User: What chemical problem does this site on the ribonuclease P protein component from Planctomycetota pose for a nanobody?

Expert: The site spans a loop and nearby helices and strands, mixing charged side chains, nonpolar ones and exposed backbone. A binder has to cover it while repaying polar groups for the water they lose. Every structure and outcome here is computed, and none comes from a binding measurement.

User: These are the sequences, each numbered straight along its chain, without an antibody numbering scheme.

Target: MNSNRFPKSARLLKSDEFDRVFRRRCVVSDDLLVLHAERGLAEETRMGLVVSRKCGNAVVRNRWKRILREAFRLVRSELPQGLDLVIVPRRNGKPGAIPSLVAAQSSLSELVKRAAKKLASASK

Starting nanobody: QVQLVESGGGLVQPRGSLRLSCAASGFEFSWRYMSWYRQAPGKEREMVSTINTEGTKTNYSDSVKGRFTISRDNAKNTVYLHMNSLKPEDTAVYYCNARGRSNSPWGQGTQVTVSS

Folding the sequences together gives this model.
């Protein structure tokens, strides 16, 4: 129905939700992003963002958030279900060096697949 | 190509048992919640049971709760429905499908007939 939309139900919003994901210690990264993952309680995979002031000013940070949310919206229906994700842009030393939407989609898709494999091999 | 092949149906007496199987291919089975559905003649297809990706969380419709058990084997890309204490009103064609993939085709289903 609304699989390509990014509803509030697909977002991590509260600090304890972020903390739960961080405590799992399941981390994967590439040159664009660091991704933390944990099993969620809901069928929908959810994501939260941590975009630090070191990524740039408010305009740059908001652009990071917009691109990552759009990338997730576009790929989420093809990703593993039932995960809670926290996504952290890597610093690249220059404000405004924000990836293209296609690069963000590719990075997110690959990192989530790697995280799902790590969670599956560690589950007991 | 997504394929879903249901099997294990048959004719059974009331209070009898059956185990249904659904072999899945053409998608990442271990990434998807799976559900069983059924459709009796002249009725809408209804959801019977759902299971999460690792098999640790299950849900059932009120009409089958306590009598049916869903399970999965991700190594075999297979979801199961163990049906106990069968009643004539359980007579239907049973289908499996992956949740959250709106374009997933339906299989042919497997007929379960509980004699009266």

The starting design is the first baseline. What does W31F do to it?

Expert: The binder's Trp31, in CDR1, rests on the target's Pro80 and Lys113 and shares a backbone hydrogen bond with Gln81. With Phe, the design is far less likely to bind, by the model. No reliable pose emerges, so perhaps this interface cannot spare the larger ring's surface.

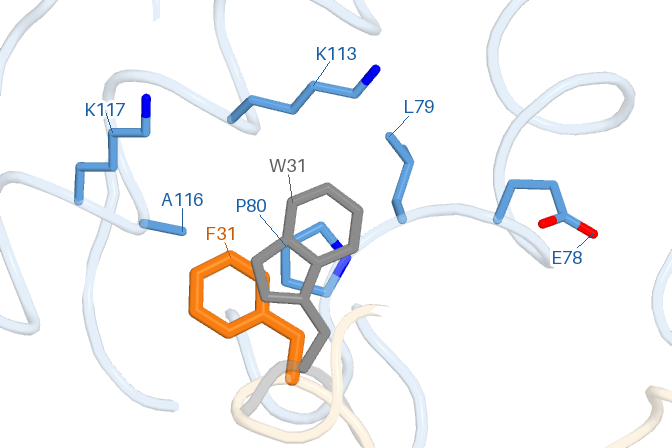
W31F laid onto the baseline pose near Pro80 and Lys113, with the old side chain gray, the new one orange and target residues blue. Here and below, any dashes link polar atoms that lie close in one sampled model; the description keeps to bonds found in a majority of the models.

User: What about T53H in CDR2?

Expert: Thr53 only grazes the target's Arg39 and Gln81. The model makes this design much less likely to bind and cannot place it with confidence. So light a contact explains little, though the imidazole may be too bulky or polar here.

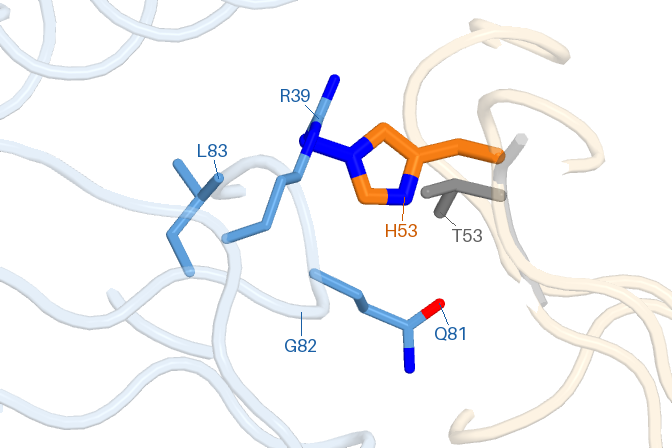
T53H near the target's Arg39 and Gln81.

User: And Y33E, in CDR1?

Expert: Tyr33 lies against the target's Glu43 and Gln81, hydrogen bonds to the backbone of Ala42, and bonds to Gln81 through its own backbone. Predicted binding becomes far less likely, with no dependable pose. Glu removes the ring and probably brings a repelling charge near Glu43.

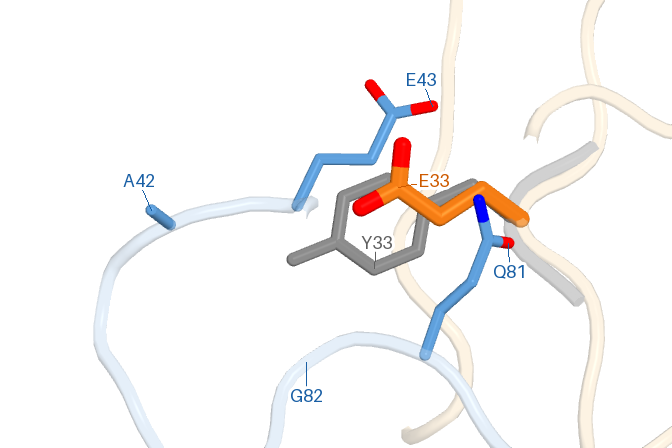
Y33E laid onto the baseline pose beside the target's Ala42, Glu43 and Gln81.

User: How does R32Y fare next door?

Expert: Arg32 hydrogen bonds to the target's backbone at Ser77 and Leu79 and leans on Gln81. By the model, the design is much less likely to bind. Its placement is uncertain, and a rigid Tyr presumably cannot mimic Arg's flexible reach toward backbone carbonyls.

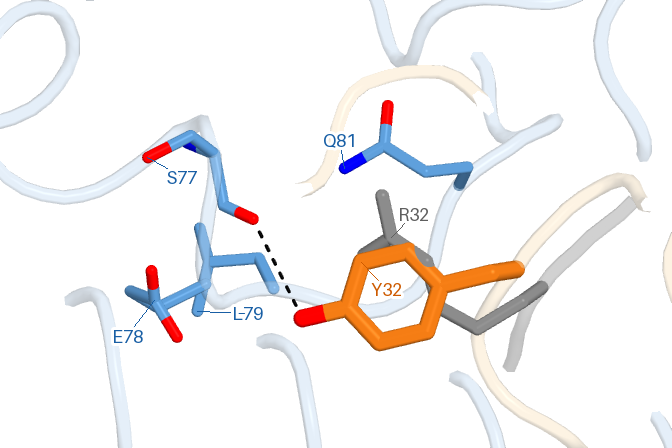
R32Y near the target's Ser77, Leu79 and Gln81.

User: What happens with E54F/K57L, both in CDR2?

Expert: Glu54 touches the target's Arg39 and forms a salt bridge with it, while Lys57 hydrogen bonds to the backbone of Leu41. The design is more likely to bind, by the model, and becomes the baseline. Phe54 keeps touching Arg39 and also reaches Leu83, Leu119 and Ala120. Leu57 just brushes Gly40 and Leu41, and the binder's Thr53 settles against Gln81. Covering a nonpolar patch plausibly outweighs the lost polar bonds, although the two swaps share the credit.

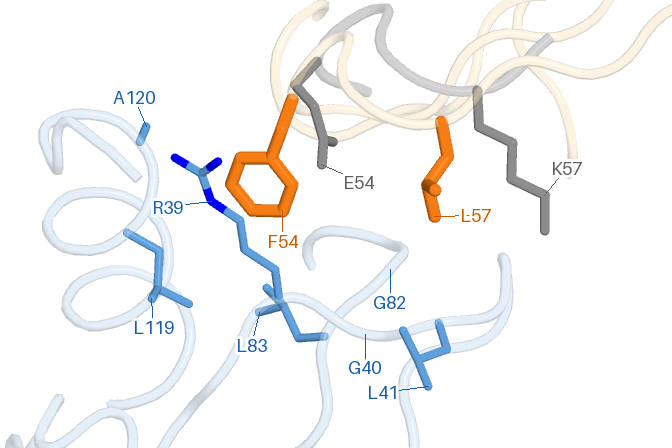
E54F/K57L with the target's Arg39, Leu41, Leu83, Leu119 and Ala120.

User: From there, what does T53E/G100S give?

Expert: Thr53 now sits against the target's Gln81, and Gly100 in CDR3 lightly touches Glu43 and Gln81. The prediction is that binding is far less likely, and no trustworthy pose appears. Glu may bury a charge, or Ser may disturb a loop that needs glycine's flexibility. The effects cannot be separated.

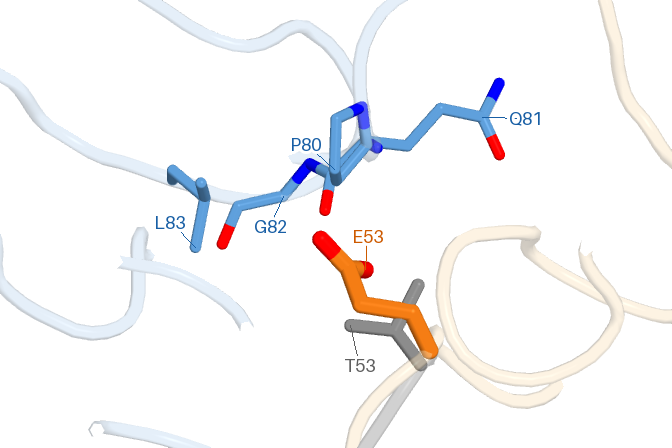
T53E laid onto the baseline pose near the target's Gln81 and Leu83.

User: And F54Y?

Expert: Phe54 covers the target's Arg39, Leu83, Leu119 and Ala120. Adding a hydroxyl leaves the design less likely to bind, by the model. Tyr keeps Arg39 and Ala120 but loses both leucines, which suggests that its polar tip shifts the ring off the nonpolar patch.

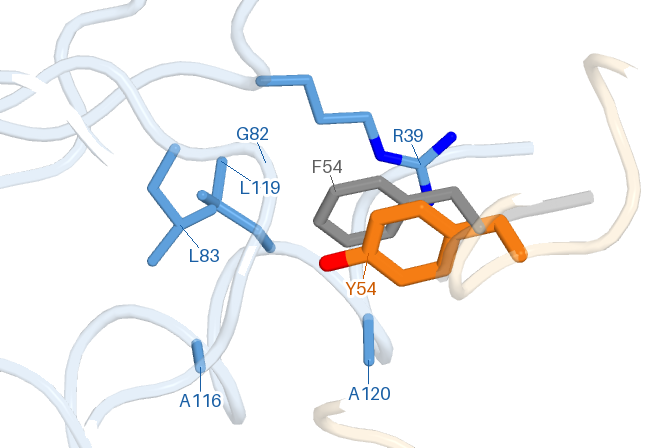
F54Y with the target's Arg39, Leu83, Leu119 and Ala120.

User: What about Y33R/R99K?

Expert: Tyr33 contacts the target's Ala42, Glu43 and Gln81. Arg99, in CDR3, lies along Glu43 in a salt bridge and bonds to Gln81 through its backbone. The model rates this design much less likely to bind and finds no convincing pose. Positive charge near Glu43 does not seem to be enough, though either swap could be responsible.

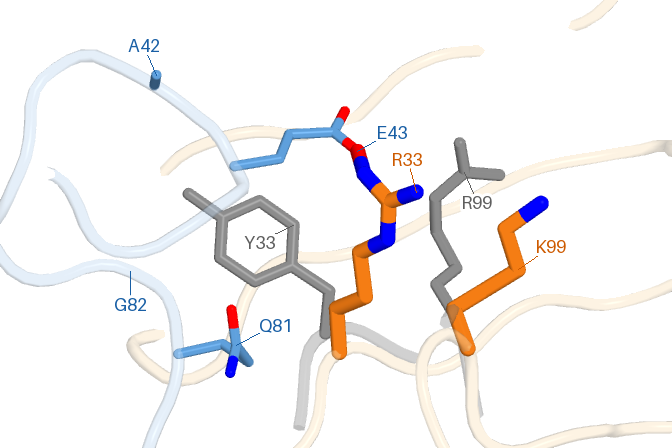
Y33R/R99K near the target's Ala42, Glu43 and Gln81.

User: How does F54K turn out?

Expert: It replaces the ring lying between the target's Arg39 and the Leu83, Leu119 and Ala120 patch. Binding is far less likely in the prediction, and the pose is unresolved. Lys would probably put a positive charge beside Arg39 while covering the leucines poorly.

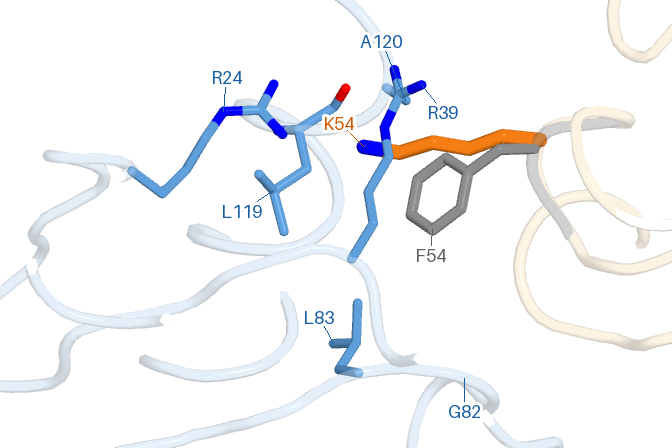
F54K laid onto the baseline pose near the target's Arg39, Leu83 and Leu119.

User: And Y33H?

Expert: Tyr33 has its ring against the target's Glu43 and Gln81 and its hydroxyl bonded to the Ala42 backbone. By the model, the His design is far less likely to bind. His keeps the Glu43 and Gln81 contacts but bonds to the backbone of Glu43 instead of Ala42, and the binder's Arg99 no longer lies snugly along Glu43. The smaller, more polar ring may support that arrangement poorly.

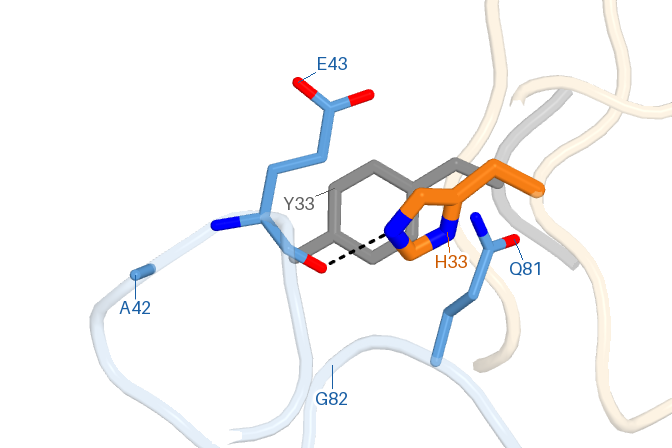
Y33H beside the target's Ala42, Glu43 and Gln81.

User: What does W31A do?

Expert: Trp31 still rests on the target's Pro80 and Lys113. With Ala, the design is predicted to be much less likely to bind and lacks a credible pose. A methyl group probably leaves both residues uncovered.

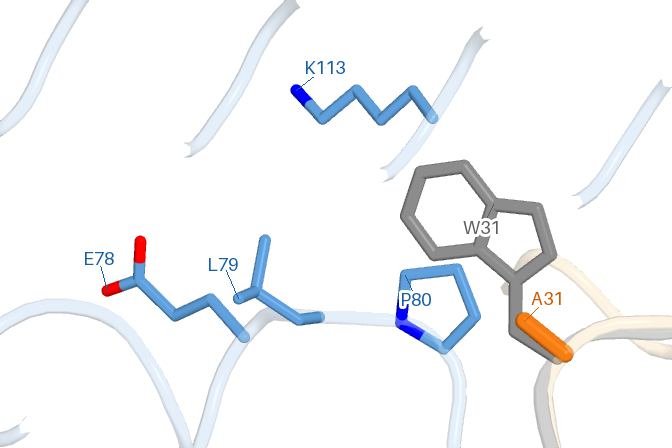
W31A laid onto the baseline pose near the target's Pro80 and Lys113.

User: And W31F on the present baseline?

Expert: Trp31 has the same partners as at the start: the target's Pro80, Lys113 and Gln81 backbone. This time the design is more likely to bind, by the model, and it becomes the baseline. Phe keeps all those contacts, and the binder's Thr53 gains a hydrogen bond to the Gln81 backbone. The two W31F designs differ only by E54F/K57L, so that pair may steady the interface enough for a smaller ring to settle in.

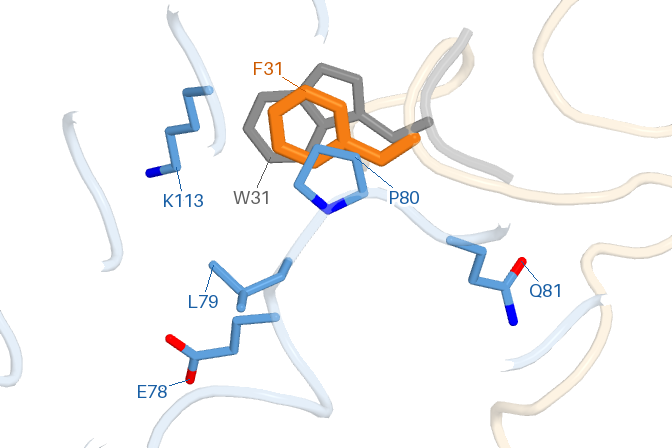
W31F with the target's Pro80, Gln81 and Lys113.

User: What comes of Y33F?

Expert: Tyr33 now touches the target's Gly82 as well as Glu43 and Gln81, and still bonds to Ala42. The model finds the design about as likely to bind, so the baseline keeps Tyr. Phe retains the ring contacts and the backbone bond to Gln81. The Ala42 bond goes, as does the one from the binder's Arg32 to Ser77, so the ring appears to matter more than its hydroxyl.

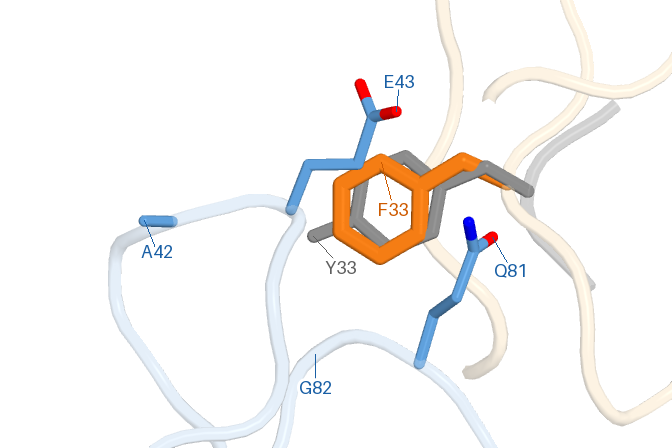
Y33F beside the target's Ala42, Glu43, Gln81 and Gly82.

User: And F31K?

Expert: Phe31 lies on the target's Pro80 and Lys113. The swap makes predicted binding far less likely, leaving no reliable pose. Lys offers proline no flat face and may be repelled by Lys113.

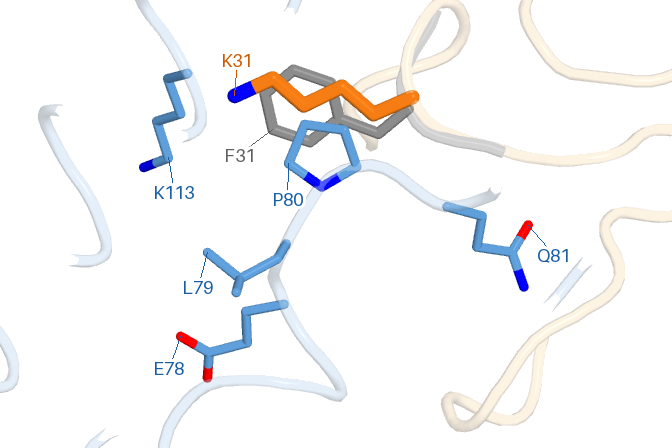
F31K laid onto the baseline pose near the target's Pro80 and Lys113.

User: What about Y33T/R99H?

Expert: Tyr33 covers the target's Glu43, Gln81 and Gly82, and Arg99 pairs with Glu43. This design is much less likely to bind, by the model, which cannot settle on a placement. Thr lacks the ring and the mostly neutral His is a poor salt bridge partner, so either loss could explain it.

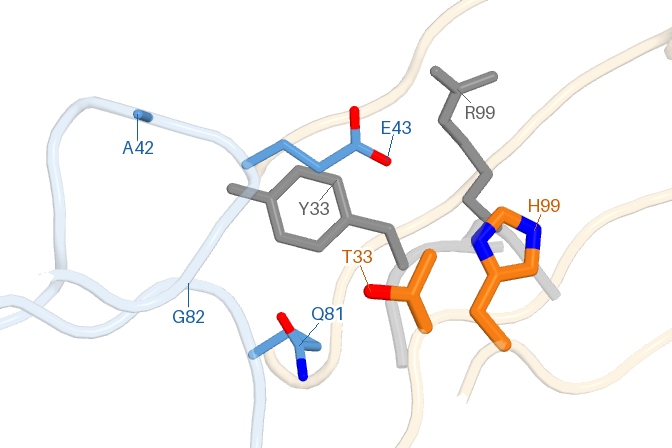
Y33T/R99H near the target's Glu43, Gln81 and Gly82.

User: How does Y33Q fare?

Expert: It replaces that same ring, and its bond to the target's Ala42, while Arg99 stays. The design comes out far less likely to bind in the model, with an uncertain pose. Gln can hydrogen bond, but probably cannot supply the broad nonpolar face of Tyr or Phe.

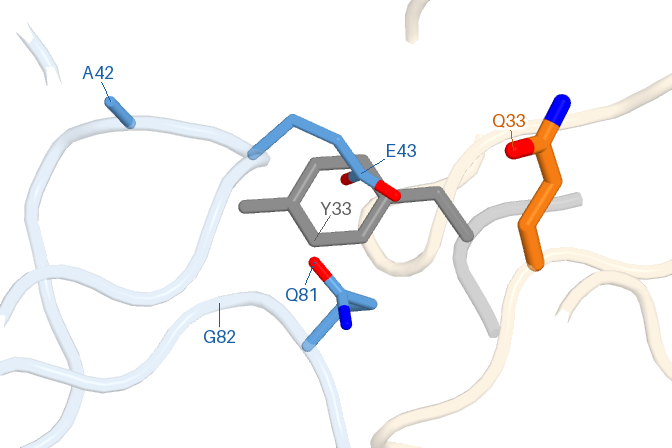
Y33Q near the target's Ala42, Glu43, Gln81 and Gly82.

User: And T53I?

Expert: Thr53 touches the target's Gln81 and hydrogen bonds to its backbone. By the model, the design is far more likely to bind, and it becomes the baseline. Ile keeps the Gln81 contact and gives up the bond. A branched nonpolar side chain may suit this spot better than polar Thr, His or Glu, but the contacts do not explain the size of the gain.

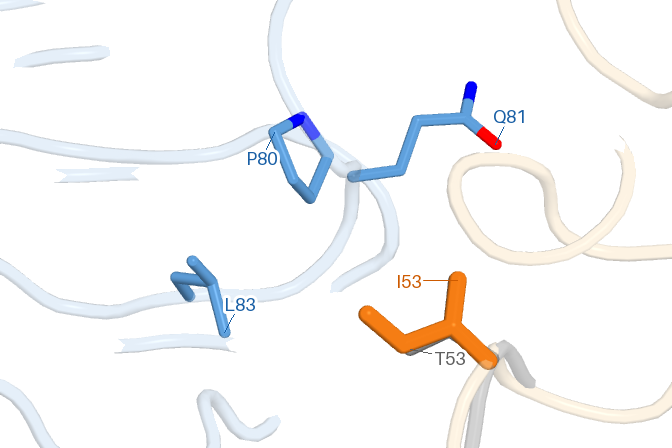
T53I with the target's Pro80, Gln81 and Leu83.

User: Which design is best overall?

Expert: The one carrying W31F/T53I/E54F/K57L. It has a confidently predicted interface and, by the model, is far more likely to bind than the start.

Final nanobody: QVQLVESGGGLVQPRGSLRLSCAASGFEFSFRYMSWYRQAPGKEREMVSTINIFGTLTNYSDSVKGRFTISRDNAKNTVYLHMNSLKPEDTAVYYCNARGRSNSPWGQGTQVTVSS

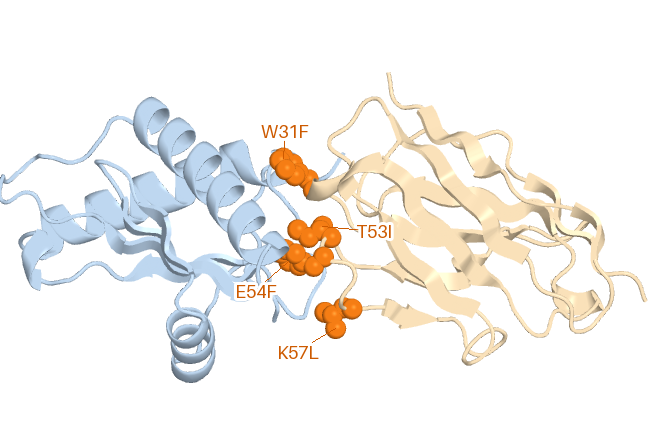
The whole final complex, with the target pale blue, the binder pale orange and side chains that differ from the start as orange spheres.

User: So what does this target want from a binder?

Expert: The predictions favor surrounding the target's Gln81, which binder residues 31, 32, 33, 53 and 99 all contact, with backbone hydrogen bonds from 31, 33 and 99. Position 31 needs an aromatic ring over Pro80 and Lys113, with Phe preferred only once E54F/K57L is present. Position 33 suits Tyr or Phe against Glu43, Gln81 and Gly82.

In CDR2, they favor Ile53 against Gln81 and Phe54 across Arg39, Leu83, Leu119 and Ala120. Leu57 ends up against Leu41, though its own contribution is untested. Arg32 and Arg99 are best kept, with the cautions that Arg32 loses its starting hydrogen bonds in the final design and Arg99, which pairs with Glu43, is only ever swapped together with Tyr33.

The predictions disfavor Ala or Lys at 31, Tyr at 32, charged or smaller polar side chains at 33, His and possibly Glu at 53, and a hydroxyl or positive charge at 54.